# Designing a minibinder against a plant alcohol dehydrogenase-like protein

The target was an alcohol dehydrogenase-like C-terminal domain-containing protein from a flowering plant (Magnoliopsida), possibly just one domain of it. Its site combined a strand, several short helices and the loops around them, mixing exposed hydrophobic side chains with charged ones.

Target sequence: MQAISRSLATGRQNPCIHNAIRCSSASAASDLRKKVESILDTLSLKPGGILVQNDGDSDIGKLIIELAKERKYQTLSIVADKPECPEIIEELKALGADIVVPESYTKTWYMKRLVRELSPPAGLNLREDSQATAVARAVANSGVFLTFGKKLPKYVDYGGAVRKPVEWTAFLKHKNLKVHTI

The starting binder had 66 residues: MREFLRRTKREIRTRRLSRAELRAFLLRVVDQHNALFKEALALGLSPEAGEDFYGDEDDDFFDEFQ

The predicted pose of the binder on its target:
Amino acid sequence: MQAISRSLATGRQNPCIHNAIRCSSASAASDLRKKVESILDTLSLKPGGILVQNDGDSDIGKLIIELAKERKYQTLSIVADKPECPEIIEELKALGADIVVPESYTKTWYMKRLVRELSPPAGLNLREDSQATAVARAVANSGVFLTFGKKLPKYVDYGGAVRKPVEWTAFLKHKNLKVHTI
Amino acid sequence: MREFLRRTKREIRTRRLSRAELRAFLLRVVDQHNALFKEALALGLSPEAGEDFYGDEDDDFFDEFQ
Repeated sequence: MQAISRSLATGRQNPCIHNAIRCSSASAASDLRKKVESILDTLSLKPGGILVQNDGDSDIGKLIIELAKERKYQTLSIVADKPECPEIIEELKALGADIVVPESYTKTWYMKRLVRELSPPAGLNLREDSQATAVARAVANSGVFLTFGKKLPKYVDYGGAVRKPVEWTAFLKHKNLKVHTI
Repeated sequence: MREFLRRTKREIRTRRLSRAELRAFLLRVVDQHNALFKEALALGLSPEAGEDFYGDEDDDFFDEFQ
């Protein structure tokens, strides 16, 4: 058992590495907060506006929940299917999340009807897989679709469902989404 | 979870609801699904009801790009 209990992660705490050109942990966290604040300022949602996001239980997702609450936005957060989902959902609601759903729920008829009724004006995407598809589908037509970091792949991901290929550019154009890479 | 979702879908289809009533009802469905999610996983059941929504009302759109 010893080979797994002491992984090579300990070697990554080498002191010589921490003083290289990489940012400090505190500086990186401040930069991320400023970036998220800038994104939310740019969106300028009306109070009560709904921001859809994926990776809701990530550090970025939790920060978005907290900062959106300060601005009186509502949030719809997608989290991965995990046995811990009930506890994760409670934790996010304590941070100020409004609606939290596991990814599997986003594939149901009820989710489709819910987002139609809510008409979210904006979505923030941190993924390239079917969770990106879920955010883009949830955003109201002519809304804003923000994709964080990587560019979207060429083709829409349906989470293993067999569909004829649809290009992301065509899907986004069909919904007239305003796309920004951040 | 699957029986709950099927029963709820039938209720929506047989009742006329105002837009506000429909929204409130759909939010209650989220809460019920989330409350039942842990039990479904503990029993080894799929948390999803098995239908793939990506093919329903968007089929016309995706067929256009076929």

Binder helix 1 lay against target W109 and Y110, helix 2 ran from target E117 to the I99–P102 strand, and helix 3 reached target D81–P86. Farther along, helix 5 met target V166, F171 and H174. All structures were computed, and every verdict on binding came from scoring a predicted interface, not from an experiment.

## 1. R6H and L22M

Binder R6 in helix 1 grazed target Y110, and L22 in helix 2 rested against target E117. Substituting both left the modelled interface about as good as before. H6 and M22 reproduced the old contacts, so neither seemed to offer anything new. The starting design remained the current lead.

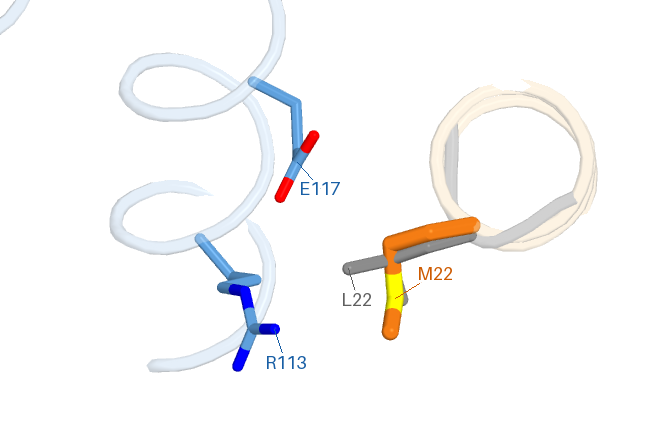
L22M beside target R113 and E117, with the old side chain gray, the new one orange and target residues blue. These views use one predicted model apiece and draw its polar contacts as dashes; the description keeps to bonds found in a majority of the models.

## 2. G44M

Binder G44, in helix 3, had no consistent contact with the target. With methionine there, the modelled interface improved, and this variant became the current lead. M44 reached target S104 and T108, probably covering surface that glycine, having no side chain, had left bare. Binder F37 also picked up target P86.

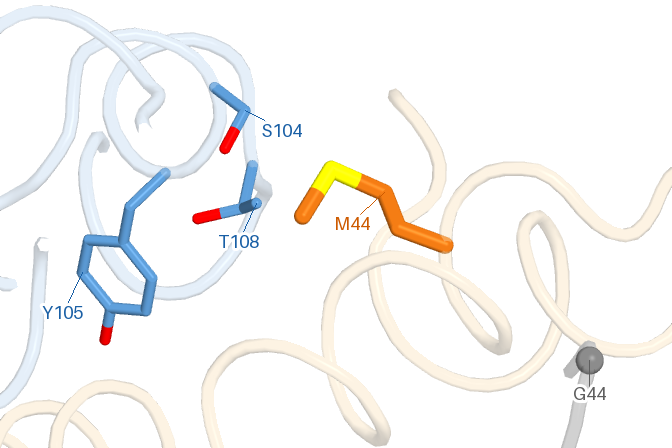
G44M with target S104, Y105 and T108, the old binder laid onto the new pose.

## 3. N34V and F37E

Binder N34 touched target I89 and hydrogen-bonded to the backbone of V100, while F37 in helix 3 covered target D81, C85, P86 and P102. The predicted effect of the pair was strongly negative. V34 kept I89 but could not make the side-chain hydrogen bond, and E37 had no lasting contact. A carboxylate probably suited those prolines and the nearby D81 poorly, though either substitution could have caused the drop.

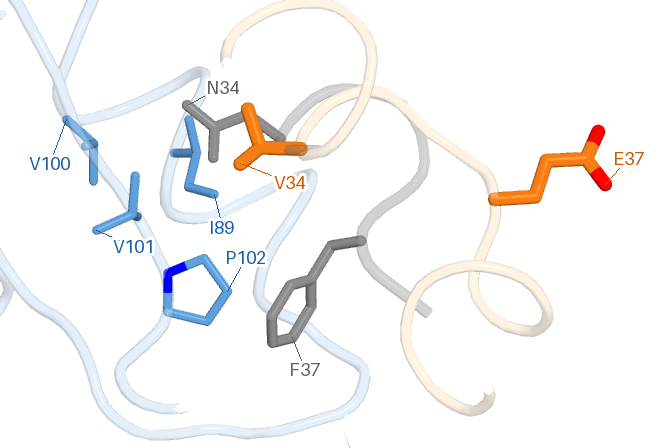
N34V and F37E with target I89, V100, V101 and P102, the old binder laid onto the new pose.

## 4. H33F and F37M

Binder H33 in helix 2 sat against target P102 and Y105, next to the patch held by F37. This variant was far inferior by the score. F33 kept the histidine's partners, whereas M37 retained C85, P86 and P102 but lost D81. A flexible chain may have replaced the broad ring poorly, but this variant could not separate the two substitutions.

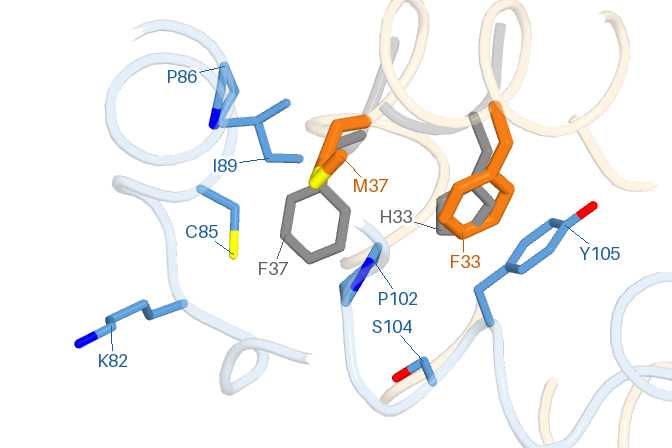
H33F and F37M near target C85, P86, P102 and Y105.

## 5. D60E

Binder loop residue D60 formed a salt bridge with target R163. Lengthening it had essentially no predicted effect, and the current lead stood. E60 made no persistent contact, which suggested that the bridge had contributed little.

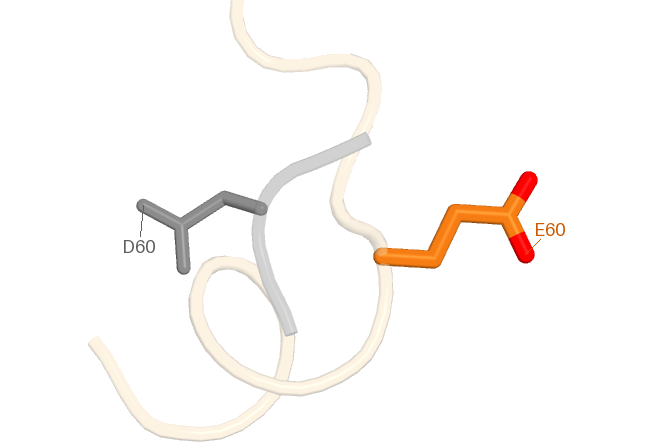
D60E, the old binder laid onto the new pose, with no target residue close enough to be drawn.

## 6. K9Y

In helix 1, binder K9 lay across target W109 and Y110. Tyrosine was expected neither to help nor to hurt, and was not kept. Y9 touched only W109, while binder D52 and F53 gained backbone hydrogen bonds to that residue, so gains and losses may have cancelled.

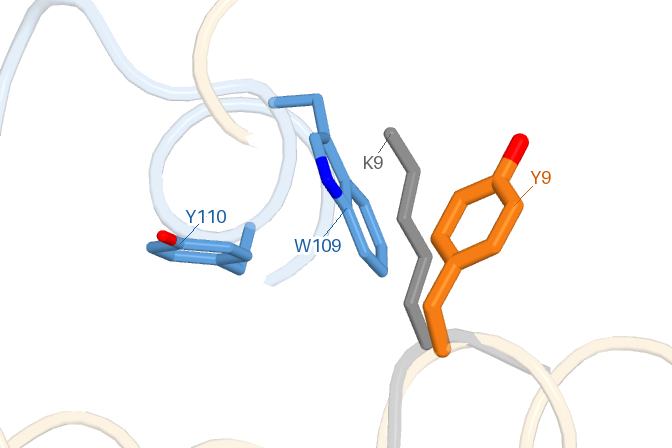
K9Y beside target W109 and Y110.

## 7. H33F and Y54F

Binder H33 again started against target P102 and Y105. Loop residue Y54 touched target T108 and Y110 and shared a backbone hydrogen bond with W109. The variant proved superior by the score and became the current lead.

F33 kept the same partners, plausibly giving the proline and tyrosine a more hydrophobic neighbor. F54 lay against target K107 and T108; the backbone bond to W109 passed to binder F53, and D52 gained one to Y110. Neither substitution could be credited alone, but H33F was evidently tolerable here, casting suspicion on F37M in variant 4.

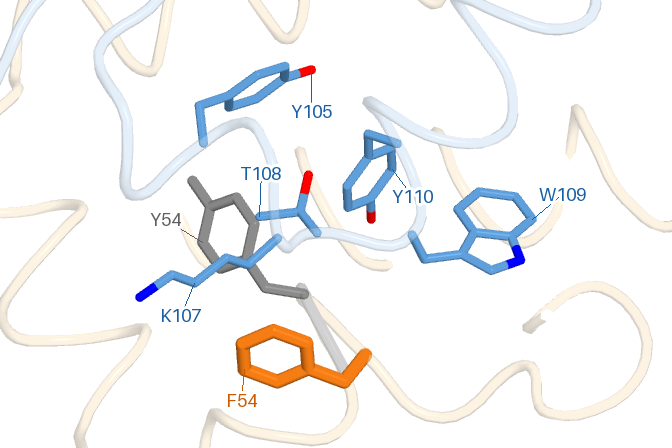
Y54F among target Y105, K107, T108, W109 and Y110.

## 8. F37Q and E64F

Binder F37 covered target D81, C85, P86 and P102, and E64 in helix 5 hydrogen-bonded to target H174. The modelled interface deteriorated sharply. Q37 held only C85 and P86, F64 leaned on H174 without the hydrogen bond, and the backbone bonds to W109 and Y110 disappeared. Losing the ring at 37 was a plausible cause, though not an isolated one.

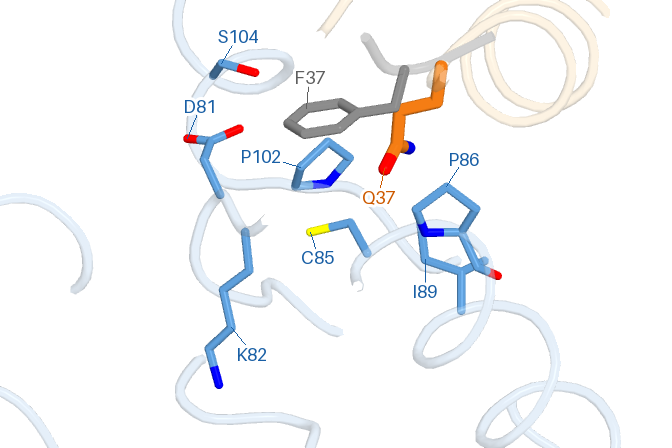
F37Q near target D81, C85, P86 and P102.

## 9. L27R and D52L

Binder L27 in helix 2 contacted target I99 and L114, and D52 in helix 4 made a backbone hydrogen bond to target Y110. Together the substitutions were expected to help, and both were carried into the current lead.

R27 kept I99, presumably through its aliphatic stem, but gave up L114, and L52 preserved the backbone bond. Nearby, binder L22 regained target E117, and R23 traded L118 for a hydrogen bond to the E117 backbone. These contacts did not clearly explain the gain or assign it to either substitution.

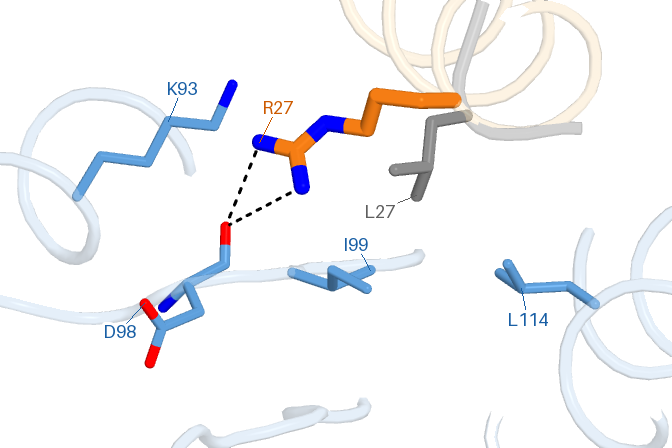
L27R with target K93, D98, I99 and L114.

## 10. F37Q and E64F

In the current lead, binder F37 also reached target K82, and E64 formed a salt bridge with target K112. On this background the pair had a negative predicted effect. Q37 only skimmed the patch from D81 to P86 and P102, while F64 exchanged the bridge for contact with H174. Glutamine probably covered that surface less well than a flat ring.

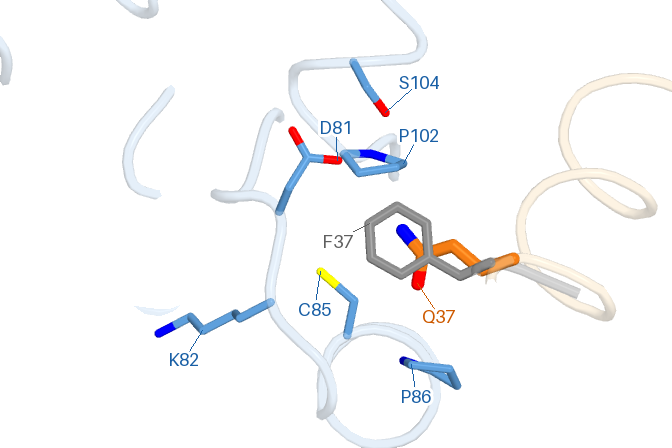
F37Q facing target D81, K82, C85, P86 and P102.

## 11. E64F

Here binder E64, the partner of target K112, was replaced alone. The variant was level with the current lead by the score and was not adopted. F64 merely brushed target H174, so the salt bridge appeared dispensable. That pointed to F37Q as the liability in variant 10.

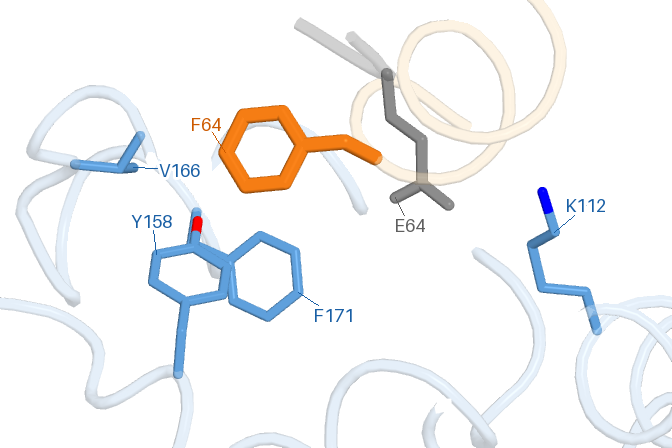
E64F with target K112, Y158, V166 and F171.

## 12. K9R

Binder K9 still lay over target W109 and Y110. Arginine left the modelled interface about equally good, and lysine stayed. R9 touched both rings only lightly, suggesting that close contact from this position was not essential.

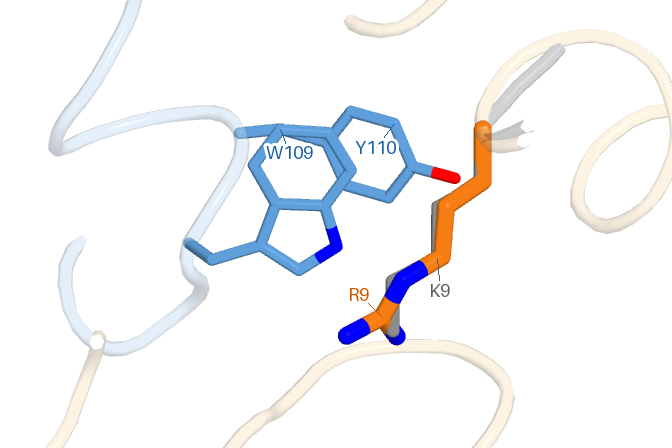
K9R next to target W109 and Y110.

## 13. D56E

Binder loop residue D56 made only glancing contact with target W109. The predicted effect of glutamate was neutral, so the current lead was unchanged. E56 had no regular partner, as might be expected at the edge of an interface.

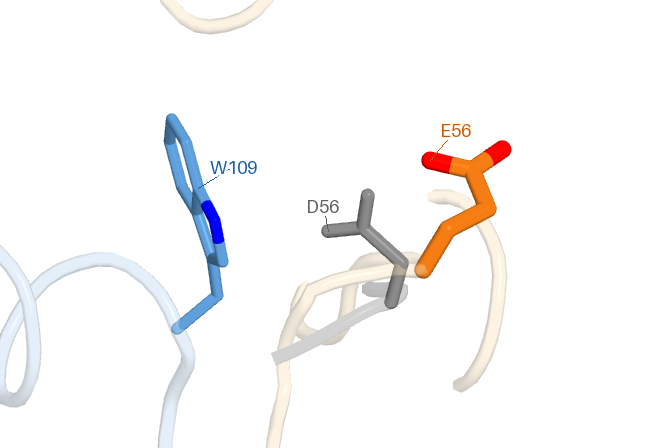
D56E near target W109.

## 14. K9R and E64F

This variant altered both binder K9, on target W109 and Y110, and E64, bridged to target K112. The combination was not expected to make an appreciable difference and was set aside. R9 kept W109, and F64 found no stable contact. Two substitutions that were neutral separately stayed neutral together.

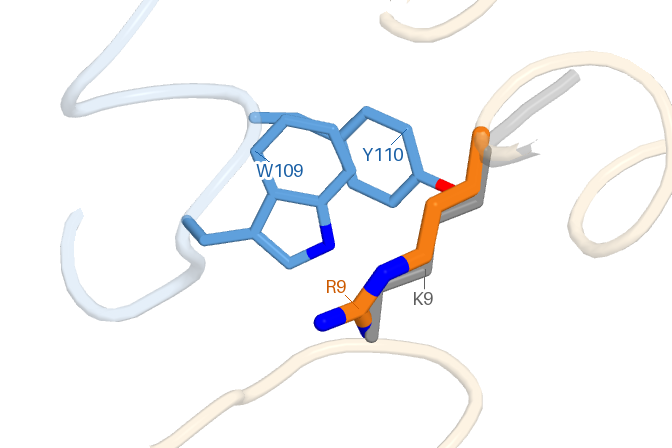
K9R alongside target W109 and Y110.

## 15. F37H

Binder F37, spanning target D81, K82, C85, P86 and P102, was now substituted alone. Histidine was expected to hurt badly. H37 kept C85, P86 and P102 and even hydrogen-bonded to target Y105, but it lost D81 and K82, and helix 1 lost some contact with W109 and Y110. The new bond did not compensate, suggesting that the size and hydrophobicity of the phenyl ring mattered more than aromaticity alone.

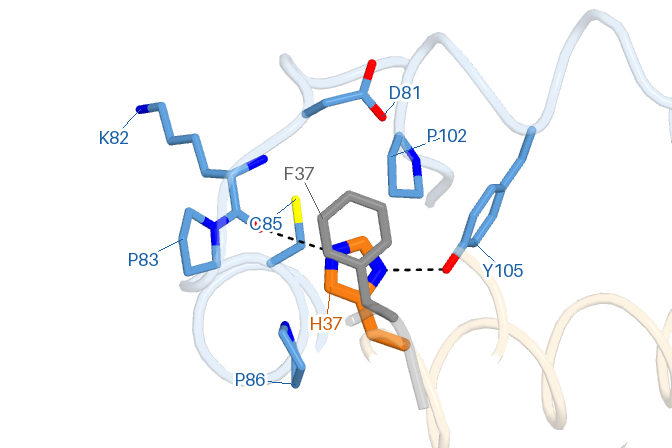
F37H among target D81, K82, C85, P86, P102 and Y105.

## 16. F53Y

Binder F53 in helix 4 rested on target T108 and shared a backbone hydrogen bond with W109. Adding a hydroxyl made the modelled interface deteriorate markedly. Y53 still touched T108, but its bond to W109 was gone, as were the L52 bond to Y110 and the F54 contact with T108. The hydroxyl may have been hard to accommodate, displacing this stretch of binder backbone.

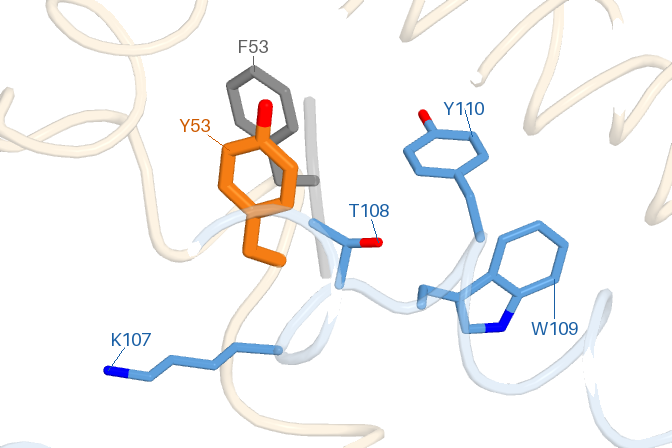
F53Y beside target K107, T108, W109 and Y110.

## 17. F37Q and G55D

Binder F37 occupied its usual patch around target C85 and P86, and loop residue G55 just reached target W109. The result was much inferior by the score. The pose shifted, with Q37 hydrogen-bonding to target K93 and the V100 backbone instead, while D55 still only grazed W109. This fitted the loss of a hydrophobic anchor, although G55D may have contributed.

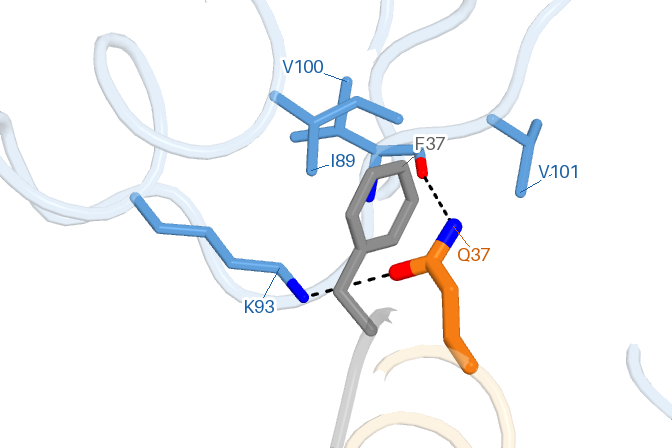
F37Q with target I89, K93, V100 and V101, the old binder laid onto the new pose.

## What the predictions favored

The best design was variant 9, carrying L27R, H33F, G44M, D52L and Y54F. It was far superior to the start by the score, and its interface was predicted with confidence.

Final sequence: MREFLRRTKREIRTRRLSRAELRAFLRRVVDQFNALFKEALALMLSPEAGELFFGDEDDDFFDEFQ

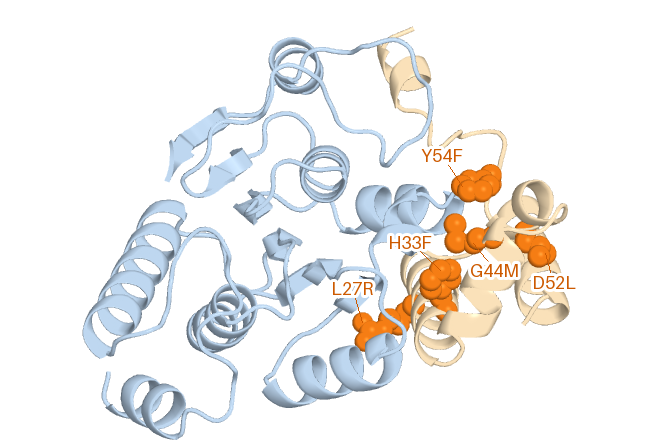
The final complex, with the target pale blue, the binder pale orange and the side chains that differ from the start as orange spheres.

The predictions favored phenylalanine at binder position 37, over target C85, P86 and P102, and at 53, against target T108, where binder residues 52 and 53 made backbone hydrogen bonds to target Y110 and W109. Methionine at 44, reaching target S104, was the one gain traced to a single substitution. F33 with F54, and R27 with L52, were favored as pairs.

Binder L26, V29 and V30 supplied hydrophobic contact along target V101, Y105, Y110 and L114, and F61, F62 and F65 covered the region around target V166, though none of these was varied. N34 kept its hydrogen bond to the target V100 backbone, but was never tested alone.

The changes tried at binder positions 6, 9, 22, 56, 60 and 64 had little predicted effect, even when they broke a salt bridge. The models argued most clearly against a hydroxyl on the ring at 53 and against smaller, more polar or more flexible side chains at 37, even those offering new hydrogen bonds.